# Nanobody design review: a cyanobacterial DUF1902 protein

The surface this nanobody covers consists of one face of a helix, the neighboring strands and their adjoining loops, with hydrophobic side chains lying among acidic ones. It belongs to a DUF1902 domain-containing protein from Cyanophyceae, of which the sequence below may be a single domain.

Target sequence: MERVVKNVSMVNPHRYKVEAFWDQDAEVWIAQSEDVAGLVTESPTLEELTLKLKQMIPELLVANHLITPNTRQSITFELTTRREEYISVA

Starting nanobody (VHH, 123 residues): QLQLVETGGGLVKPGGSLRLSCVVSGFYLIFLNMAWVRQAPGKELEWVSSIRVFSGTTYYEDSVKGRFTISTDNAKNTLYLQMSSLKPEDTAVYYCARVVGGRIGSLSGLDHWGQGTQVTVSS

Modelled complex:
């Protein structure tokens, strides 16, 4: 649904992709990314995961020398989720 | 290169107290889920306590509830285990570890470890 950004100064040309999958045994969403080096984390809810990612991603990008700290930069990330469930049909 | 270094172990009498420290480098502690695990001589590894640092949620193995407190100082990037009312059965090497996945209370999600610190409870 993220089709249009109204404020061009807020648009980051690179969209960072993050994938999360549900770990049934741990009852958490595990997130990782090929775009953000070193990103591995988990949260029990997508809401907490999203808040955590909003903080983690800029810190990792600064640590990887891809952005500068303390500037007002617009960063876009795309979170995709996968959860497999089994349904028994008697 | 995540590194974990435990300190604060030692010899203490039954009923005494110790505070273990785990200094984290190479990553910000606030983004981690962390655990303390221990291994008594000749025994299997045993989970002791965990914390989801971002939320502050803590978990404890039943035998240490009320005696041990897991905490962090995020400004110092340091994880703590405050141990009180120590018993001889608490004698073990204590490790801090990062948790990714795995059920709370299991050892399956522990992917980075410190070197361990010895705690000996003896009269």
């Amino acid at each position: 649904m993220e089709r249009v950004v109204k404020n061009v100064s807020m648009v980051n040309p690179h969209r960072y992709k993050v994938e999360a999958f549900w770990d049934q045994d741990a009852e958490v969403w595990i997130a990782q990314s090929e775009d953000v080096a070193g990103l591995v984390t988990e949260s029990p809810t997508l809401e907490e995961l999203t808040l955590k990612l909003k903080q983690m991603i800029p810190e990792l990008l600064v640590a990887n020398h891809l952005i500068t700290p303390n500037t007002r930069q617009s960063i876009t990330f795309e979170l995709t989720t996968r959860r497999e469930e089994y349904i028994s049909v008697a | 290169q995540l590194q974990l270094v435990e300190t604060g172990g030692g010899l203490v009498k039954p009923g005494g107290s110790l505070r273990l420290s785990c200094v984290v480098s190479g990553f910000y502690l606030i983004f981690l889920n962390m655990a303390w695990v221990r291994q008594a001589p000749g025994k299997e590894l045993e989970w002791v306590s965990s914390i989801r640092v971002f939320s502050g949620t803590t978990y404890y193995e039943d035998s240490v509830k009320g005696r041990f407190t897991i905490s962090t100082d995020n400004a110092k990037n340091t994880l703590y285990l405050q141990m009180s009312s120590l018993k001889p059965e608490d004698t073990a090497v204590y490790y801090c570890a990062r948790v990714v996945g795995g059920r709370i209370g299991s050892l399956s999600g522990l992917d980075h470890w410190g070197q361990g610190t010895q705690v000996t409870v003896s009269s």

All structures and effects on binding described here are computed, and none is measured in a laboratory. Each candidate edits the template, meaning the best binder so far, and is compared with it. Residues are numbered sequentially along each chain, without an antibody numbering scheme.

## Around the target's Glu42 and the acidic rim

The first candidate carries N33R in CDR1, where Asn33 rests against the target's Glu42 and hydrogen-bonds to it. The predicted consequence is strengthened binding, and this becomes the template. Arg33 keeps the packing and forms a salt bridge with Glu42. A charged side chain may suit this polar spot, although the gain need not come from the bridge itself.

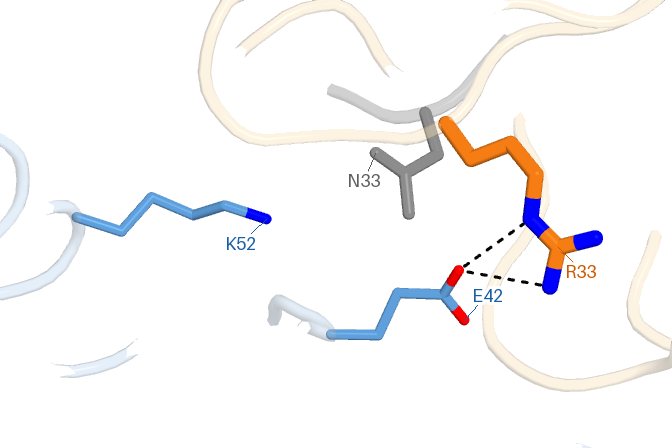
N33R beside the target's Glu42 and Lys52, with the old side chain gray, the new one orange and target residues blue. Only one of the repeated predictions is pictured each time, with dashes for its possible hydrogen bonds; a bond that most other predictions lack is treated as absent in the text.

G101K and R103K come together in CDR3. The Gly101 backbone hydrogen-bonds to the target's Glu42, while Arg103 grazes the target's Asp25 and Ala26. Modelled binding under the pair is impaired, so neither is kept. Lys103 gains a salt bridge to Asp25, but Lys101 loses the backbone bond and only brushes the target's Ile30. That loss probably outweighs the new bridge.

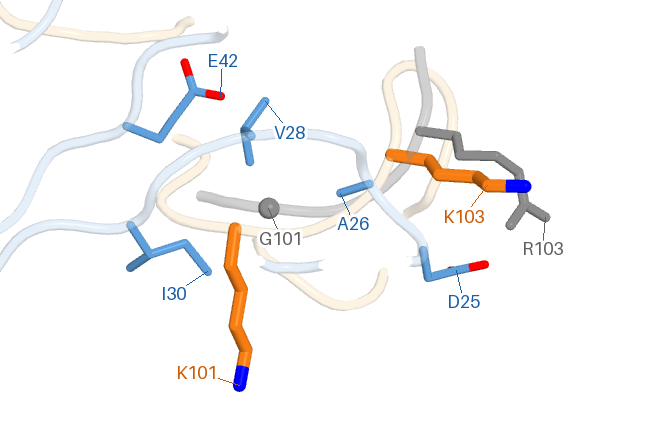
G101K and R103K with the target's Asp25, Ala26, Val28, Ile30 and Glu42.

R33I puts a branched hydrocarbon in place of the arginine paired with the target's Glu42. This variant's predicted binding falls far below the template's. No reliable binding arrangement emerges, so its contacts are unknown. Isoleucine plausibly makes a poor neighbor for a carboxylate, which it can shield from water without offering a polar partner.

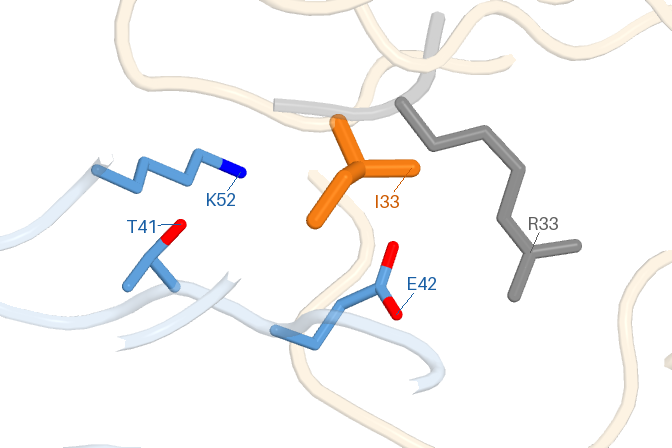
R33I with the target's Thr41, Glu42 and Lys52.

S55T and R103N alter two light contacts: CDR2's Ser55 with the target's Glu48, and Arg103 with the target's Asp25 and Ala26. Taken together, they appear to strongly disfavor binding in the model. The nanobody cannot be placed with confidence. Either the added branch at 55 or the lost charge at 103 could be responsible.

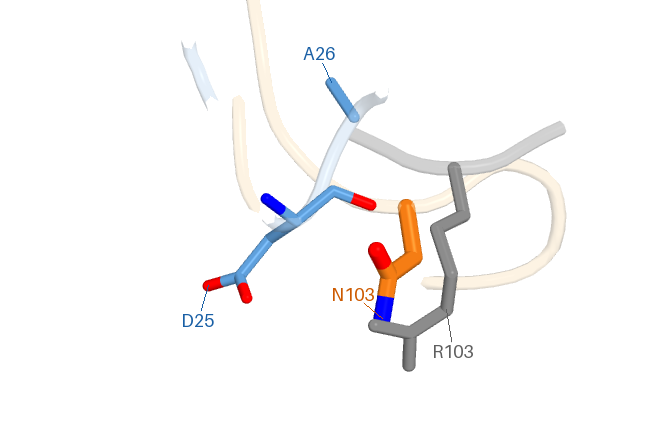
R103N with the target's Asp25 and Ala26.

R52Y replaces the CDR2 arginine that also forms a salt bridge with the target's Glu42. The computed consequence is greatly weakened binding, and Arg52 stays. The complex is too uncertain to inspect, but tyrosine cannot supply a positive charge, which suggests that this ion pair matters.

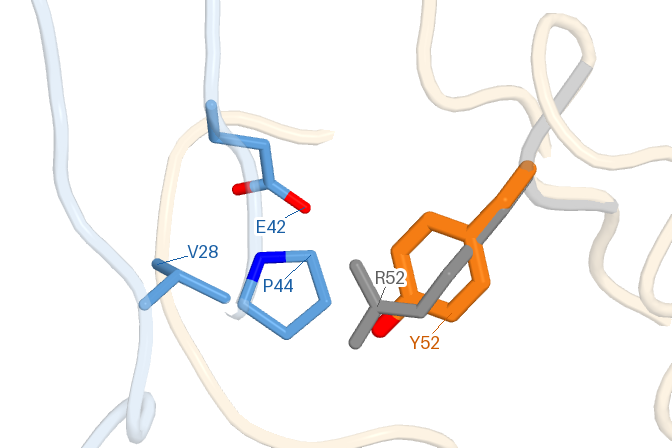
R52Y, superimposed on the template's pose, with the target's Val28, Glu42 and Pro44.

R103K now appears alone, at the arginine skimming the target's Asp25 and Ala26. Predicted binding is essentially preserved, and the template is unchanged. Lys103 makes the same faint contacts, so either cation seems acceptable. This points to G101K as the likely liability in the earlier pair.

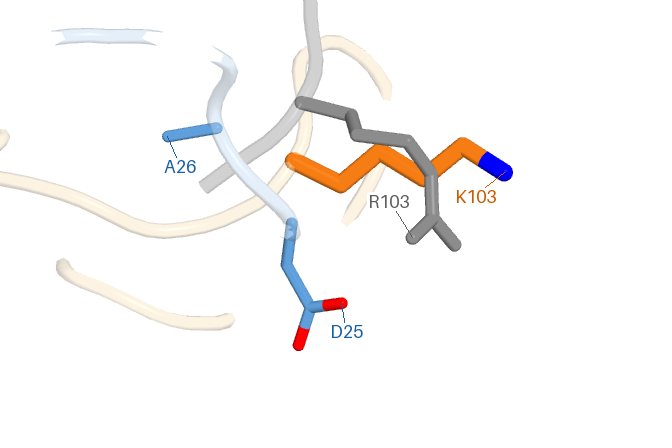
R103K with the target's Asp25 and Ala26.

## The helix face and the adjacent strand

F31M and L32V change neighbors in CDR1. Phe31 lies against the target's Lys52, Gln55, Met56 and Glu59, with backbone hydrogen bonds to Thr41 and Lys52, while Leu32 just reaches the target's Val40 and Thr41. The variant's modelled binding parallels the template's, and the edits are not carried forward.

Met31 keeps the Thr41 bond and settles against the target's Leu39, Val40 and Met56. The binder's Tyr28 and Ile30 also gain contact with Met56, and Tyr28 with the target's Leu60. The loop appears to trade one hydrophobic arrangement for a comparable one.

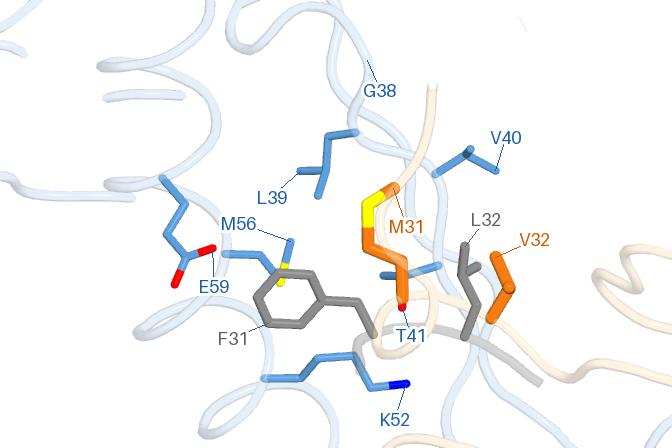
F31M and L32V with target residues including Leu39, Val40, Thr41 and Met56.

L32S makes the same leucine, at the fringe of the target's Val40 and Thr41, small and polar. Taken on its own, it appears binding-neutral in the prediction, and Leu32 remains. Ser32 has no persistent contact, and the backbone bond from the binder's Phe31 to the target's Lys52 disappears. Neither that bond nor the leucine seems to contribute much.

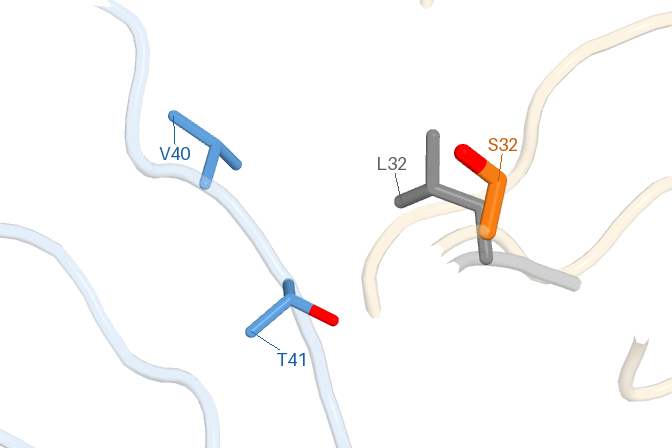
L32S with the target's Val40 and Thr41.

R33D reverses the charge facing the target's Glu42, and F54W enlarges the CDR2 ring lying on the target's Glu48, Leu51 and Lys52. Their predicted consequence is strengthened binding, and both enter the template.

Trp54 keeps those helix contacts and extends to the target's Gln55. The binder's Phe27 gains packing against the target's Met56 and Leu60, while Phe31 loses its backbone bond to Lys52. Asp33 sits against Glu42 despite their like charges, which would ordinarily be unfavorable. Broader helix coverage may explain the gain, but this candidate cannot separate the two edits.

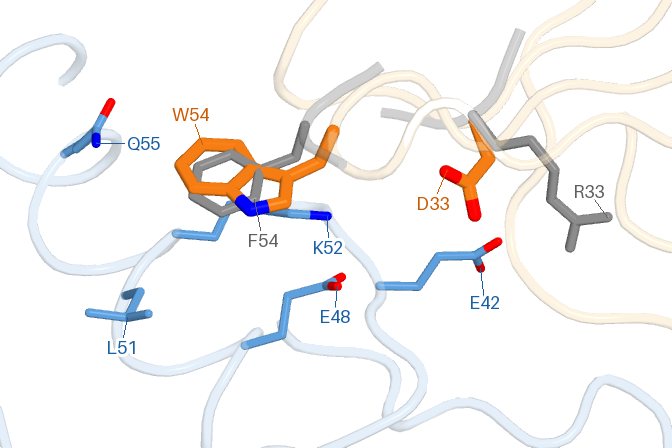
R33D and F54W with the target's Glu42, Glu48, Leu51, Lys52 and Gln55.

S55Y places a large ring beside the binder's Trp54, where serine only grazes the target's Glu48. Computed binding under this edit is severely impaired, so Ser55 stays. Tyr55 hydrogen-bonds to the target's Ser43 and leans on Pro44, and the binder's Phe27 picks up the target's Gly38. However, Trp54 loses Glu48 and Leu51, so the new contacts probably come at the expense of more valuable helix packing.

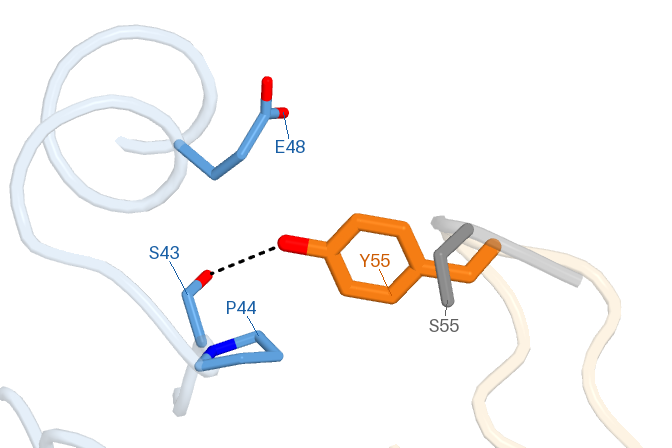
S55Y with the target's Ser43, Pro44 and Glu48.

Y28S removes the CDR1 ring that rests on the target's Glu59. This variant outperforms the template in predicted binding and takes its place. Ser28 hydrogen-bonds to Glu59, and a compact hydroxyl donor may suit that carboxylate better than aromatic packing does.

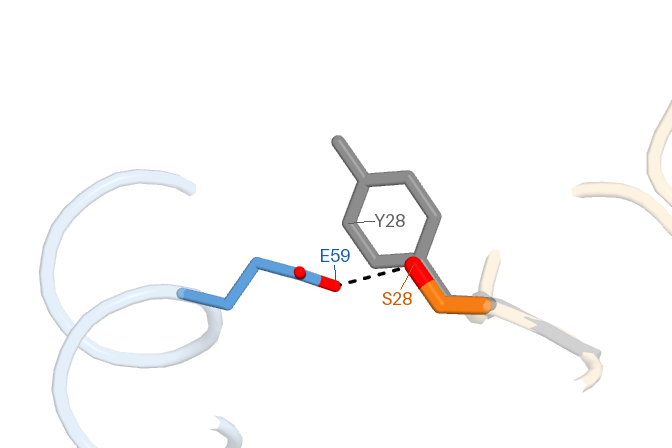
Y28S with the target's Glu59.

## Hydrophobic patches on the strands and helix

V100E introduces an acid where CDR3's valine nestles against the target's Ile30 and Val40. On its own, it is predicted to disfavor binding heavily and is dropped. Glu100 retains Val40 but loses Ile30. The likely cost is that of pressing a charge onto a nonpolar patch in already acidic surroundings.

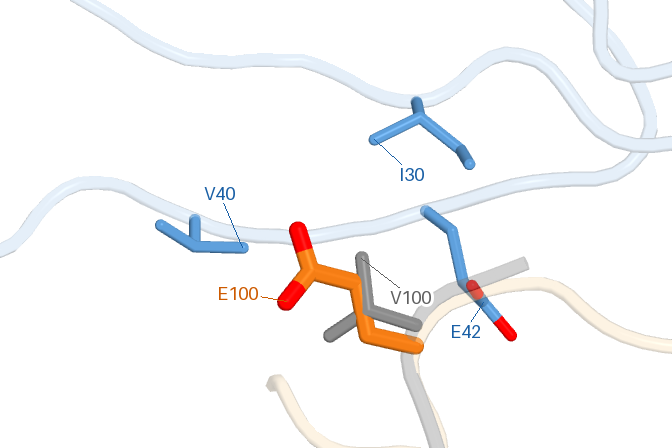
V100E with the target's Ile30, Val40 and Glu42.

W54H shrinks the ring that spans the target's Glu48, Leu51, Lys52 and Gln55. The modelled consequence is much weaker binding. No trustworthy docking arrangement is found. Histidine is presumably too small and polar to cover the leucine and the hydrocarbon stems of its neighbors.

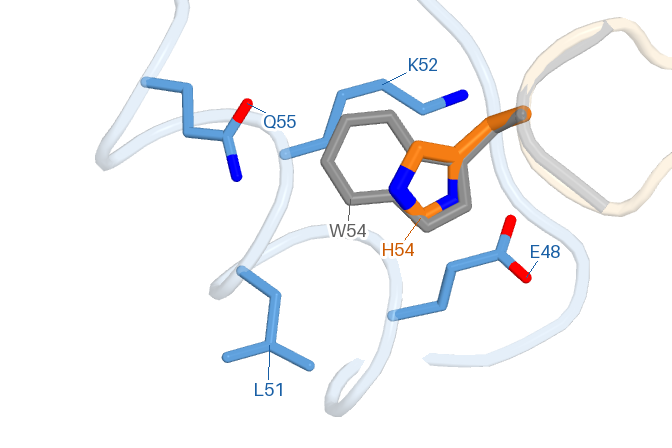
W54H, superimposed on the template's pose, with the target's Glu48, Leu51, Lys52 and Gln55.

F27Y adds a hydroxyl to the CDR1 ring on the target's Met56 and Leu60, and G101L adds a side chain where the binder's backbone bonds to the target's Glu42. Predicted binding under the pair is sharply impaired, and both are set aside.

Tyr27 keeps its packing, reaches the target's Gly38 and hydrogen-bonds to that residue's backbone. Leu101 loses the Glu42 bond and merely skims the target's Asp23, Ile30, Gln32 and Val40. Elsewhere in the binder, Trp54 leaves the target's Leu51, Val100 leaves its Ile30, and Gly102 loses a backbone bond to its Asp23. Crowding at 101 would fit the G101K result, though neither edit is tested alone.

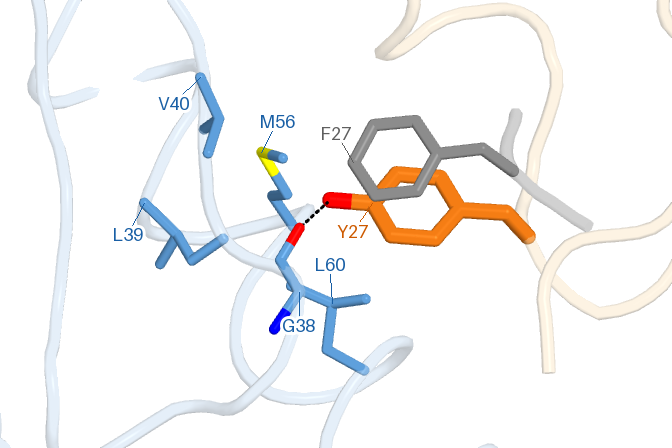
F27Y with the target's Gly38, Leu39, Val40, Met56 and Leu60.

W54F restores phenylalanine where tryptophan covers the target's Glu48, Leu51, Lys52 and Gln55. The variant's computed binding underperforms the template's, so Trp54 is retained. Phe54 holds the other contacts but falls short of Gln55. This isolates a benefit of tryptophan, probably its larger surface, and agrees with the steeper loss for histidine.

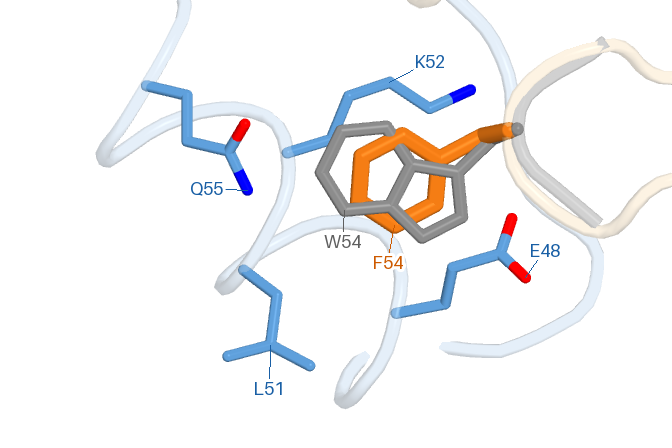
W54F with the target's Glu48, Leu51, Lys52 and Gln55.

R98A truncates a CDR3 arginine that lies against the target's Val40. Taken alone, it appears to strongly disfavor modelled binding and is not kept. Ala98 makes no lasting contact, the binder's Val100 loses the target's Ile30, and Arg103 loses a salt bridge that it makes with the target's Asp25 in this template. Arg98 may therefore help position the whole loop.

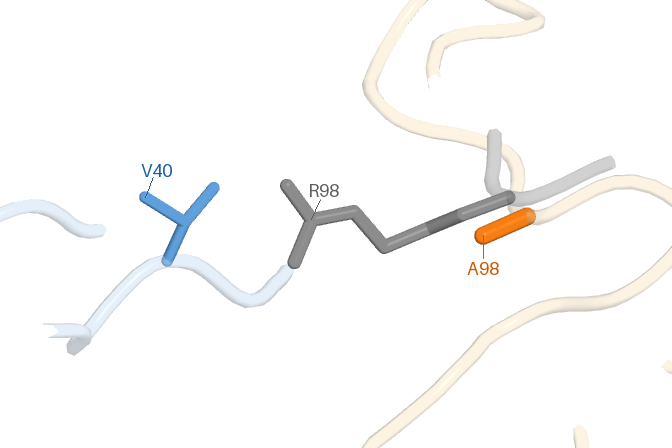
R98A with the target's Val40.

## The target's Asp23 and Glu42 carboxylates

G102R puts a long cation at the CDR3 glycine whose backbone hydrogen-bonds to the target's Asp23. The expected consequence is greatly weakened binding, and glycine stays. The model yields no dependable complex. Despite the nearby acid, the loop may need glycine's small size or conformational freedom to present its backbone.

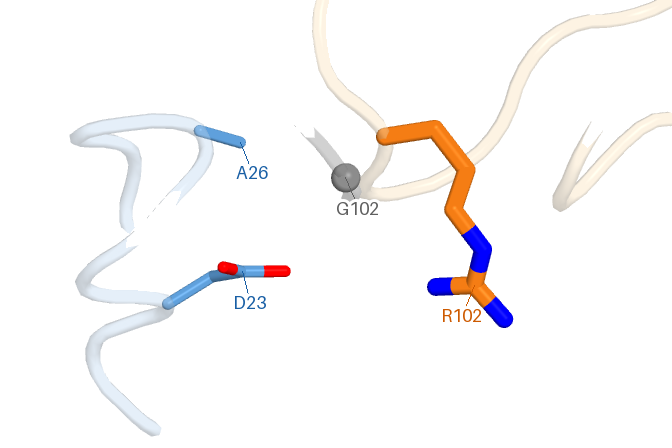
G102R with the target's Asp23 and Ala26.

D33N neutralizes the aspartate pressed against the target's Glu42. Predicted binding under this edit is severely impaired, so Asp33 remains. Asn33 keeps the packing and replaces an apparent repulsion with a hydrogen bond, so the contacts do not explain the result. Arginine and aspartate each outrank asparagine here, in different templates, which argues against simple charge pairing with Glu42.

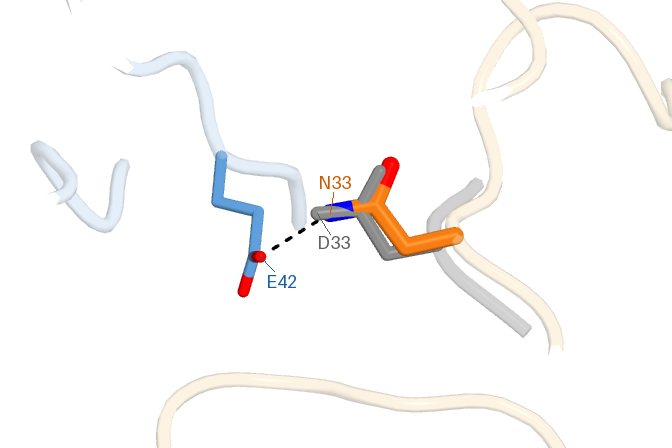
D33N with the target's Glu42.

## The whole interface

The best design is the Y28S candidate, which differs from the start by Y28S, N33D and F54W. It ranks far above the start in predicted binding, and its interface is modelled with confidence.

Final sequence: QLQLVETGGGLVKPGGSLRLSCVVSGFSLIFLDMAWVRQAPGKELEWVSSIRVWSGTTYYEDSVKGRFTISTDNAKNTLYLQMSSLKPEDTAVYYCARVVGGRIGSLSGLDHWGQGTQVTVSS

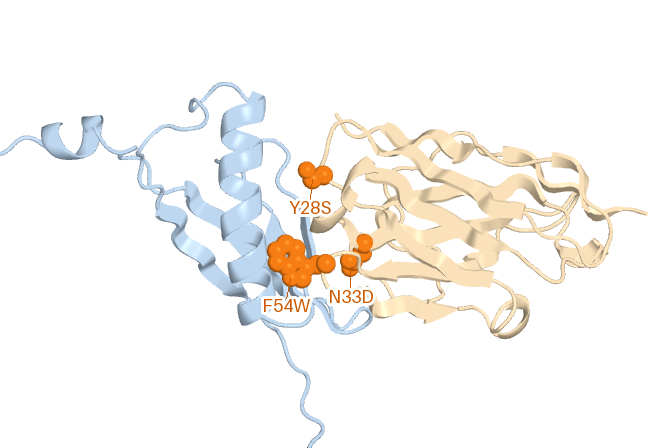
The final complex, with the target pale blue, the binder pale orange and side chains that differ from the start as orange spheres.

Along the target's helix, the predictions favor broad hydrophobic coverage. Binder position 54 does best with tryptophan, less well with phenylalanine and poorly with histidine. The binder's Phe27 and Phe31 cover the area around the target's Met56, although methionine at 31 is tolerated alongside valine at 32, and position 32 also accepts serine. Serine is preferred to tyrosine both at 28, facing the target's Glu59, and at 55, beside the tryptophan.

Across the strands, the predictions favor the binder's Arg98 and a nonpolar Val100 on the target's Val40, with glycines at 101 and 102 offering backbone bonds to the target's Glu42 and Asp23. The binder's Arg52 supplies the salt bridge to Glu42, and either arginine or lysine serves at 103. Aspartate is the favored residue at 33 in the final setting, for reasons the contacts leave open, while asparagine and isoleucine fare poorly.

The changes to avoid, according to the predictions, are side chains on those CDR3 glycines, an acid at 100, a bulky ring at 55 and removal of Arg52 or Arg98. Several candidates gain a hydrogen bond or salt bridge and still rank lower, so a new contact is best judged together with whatever it displaces.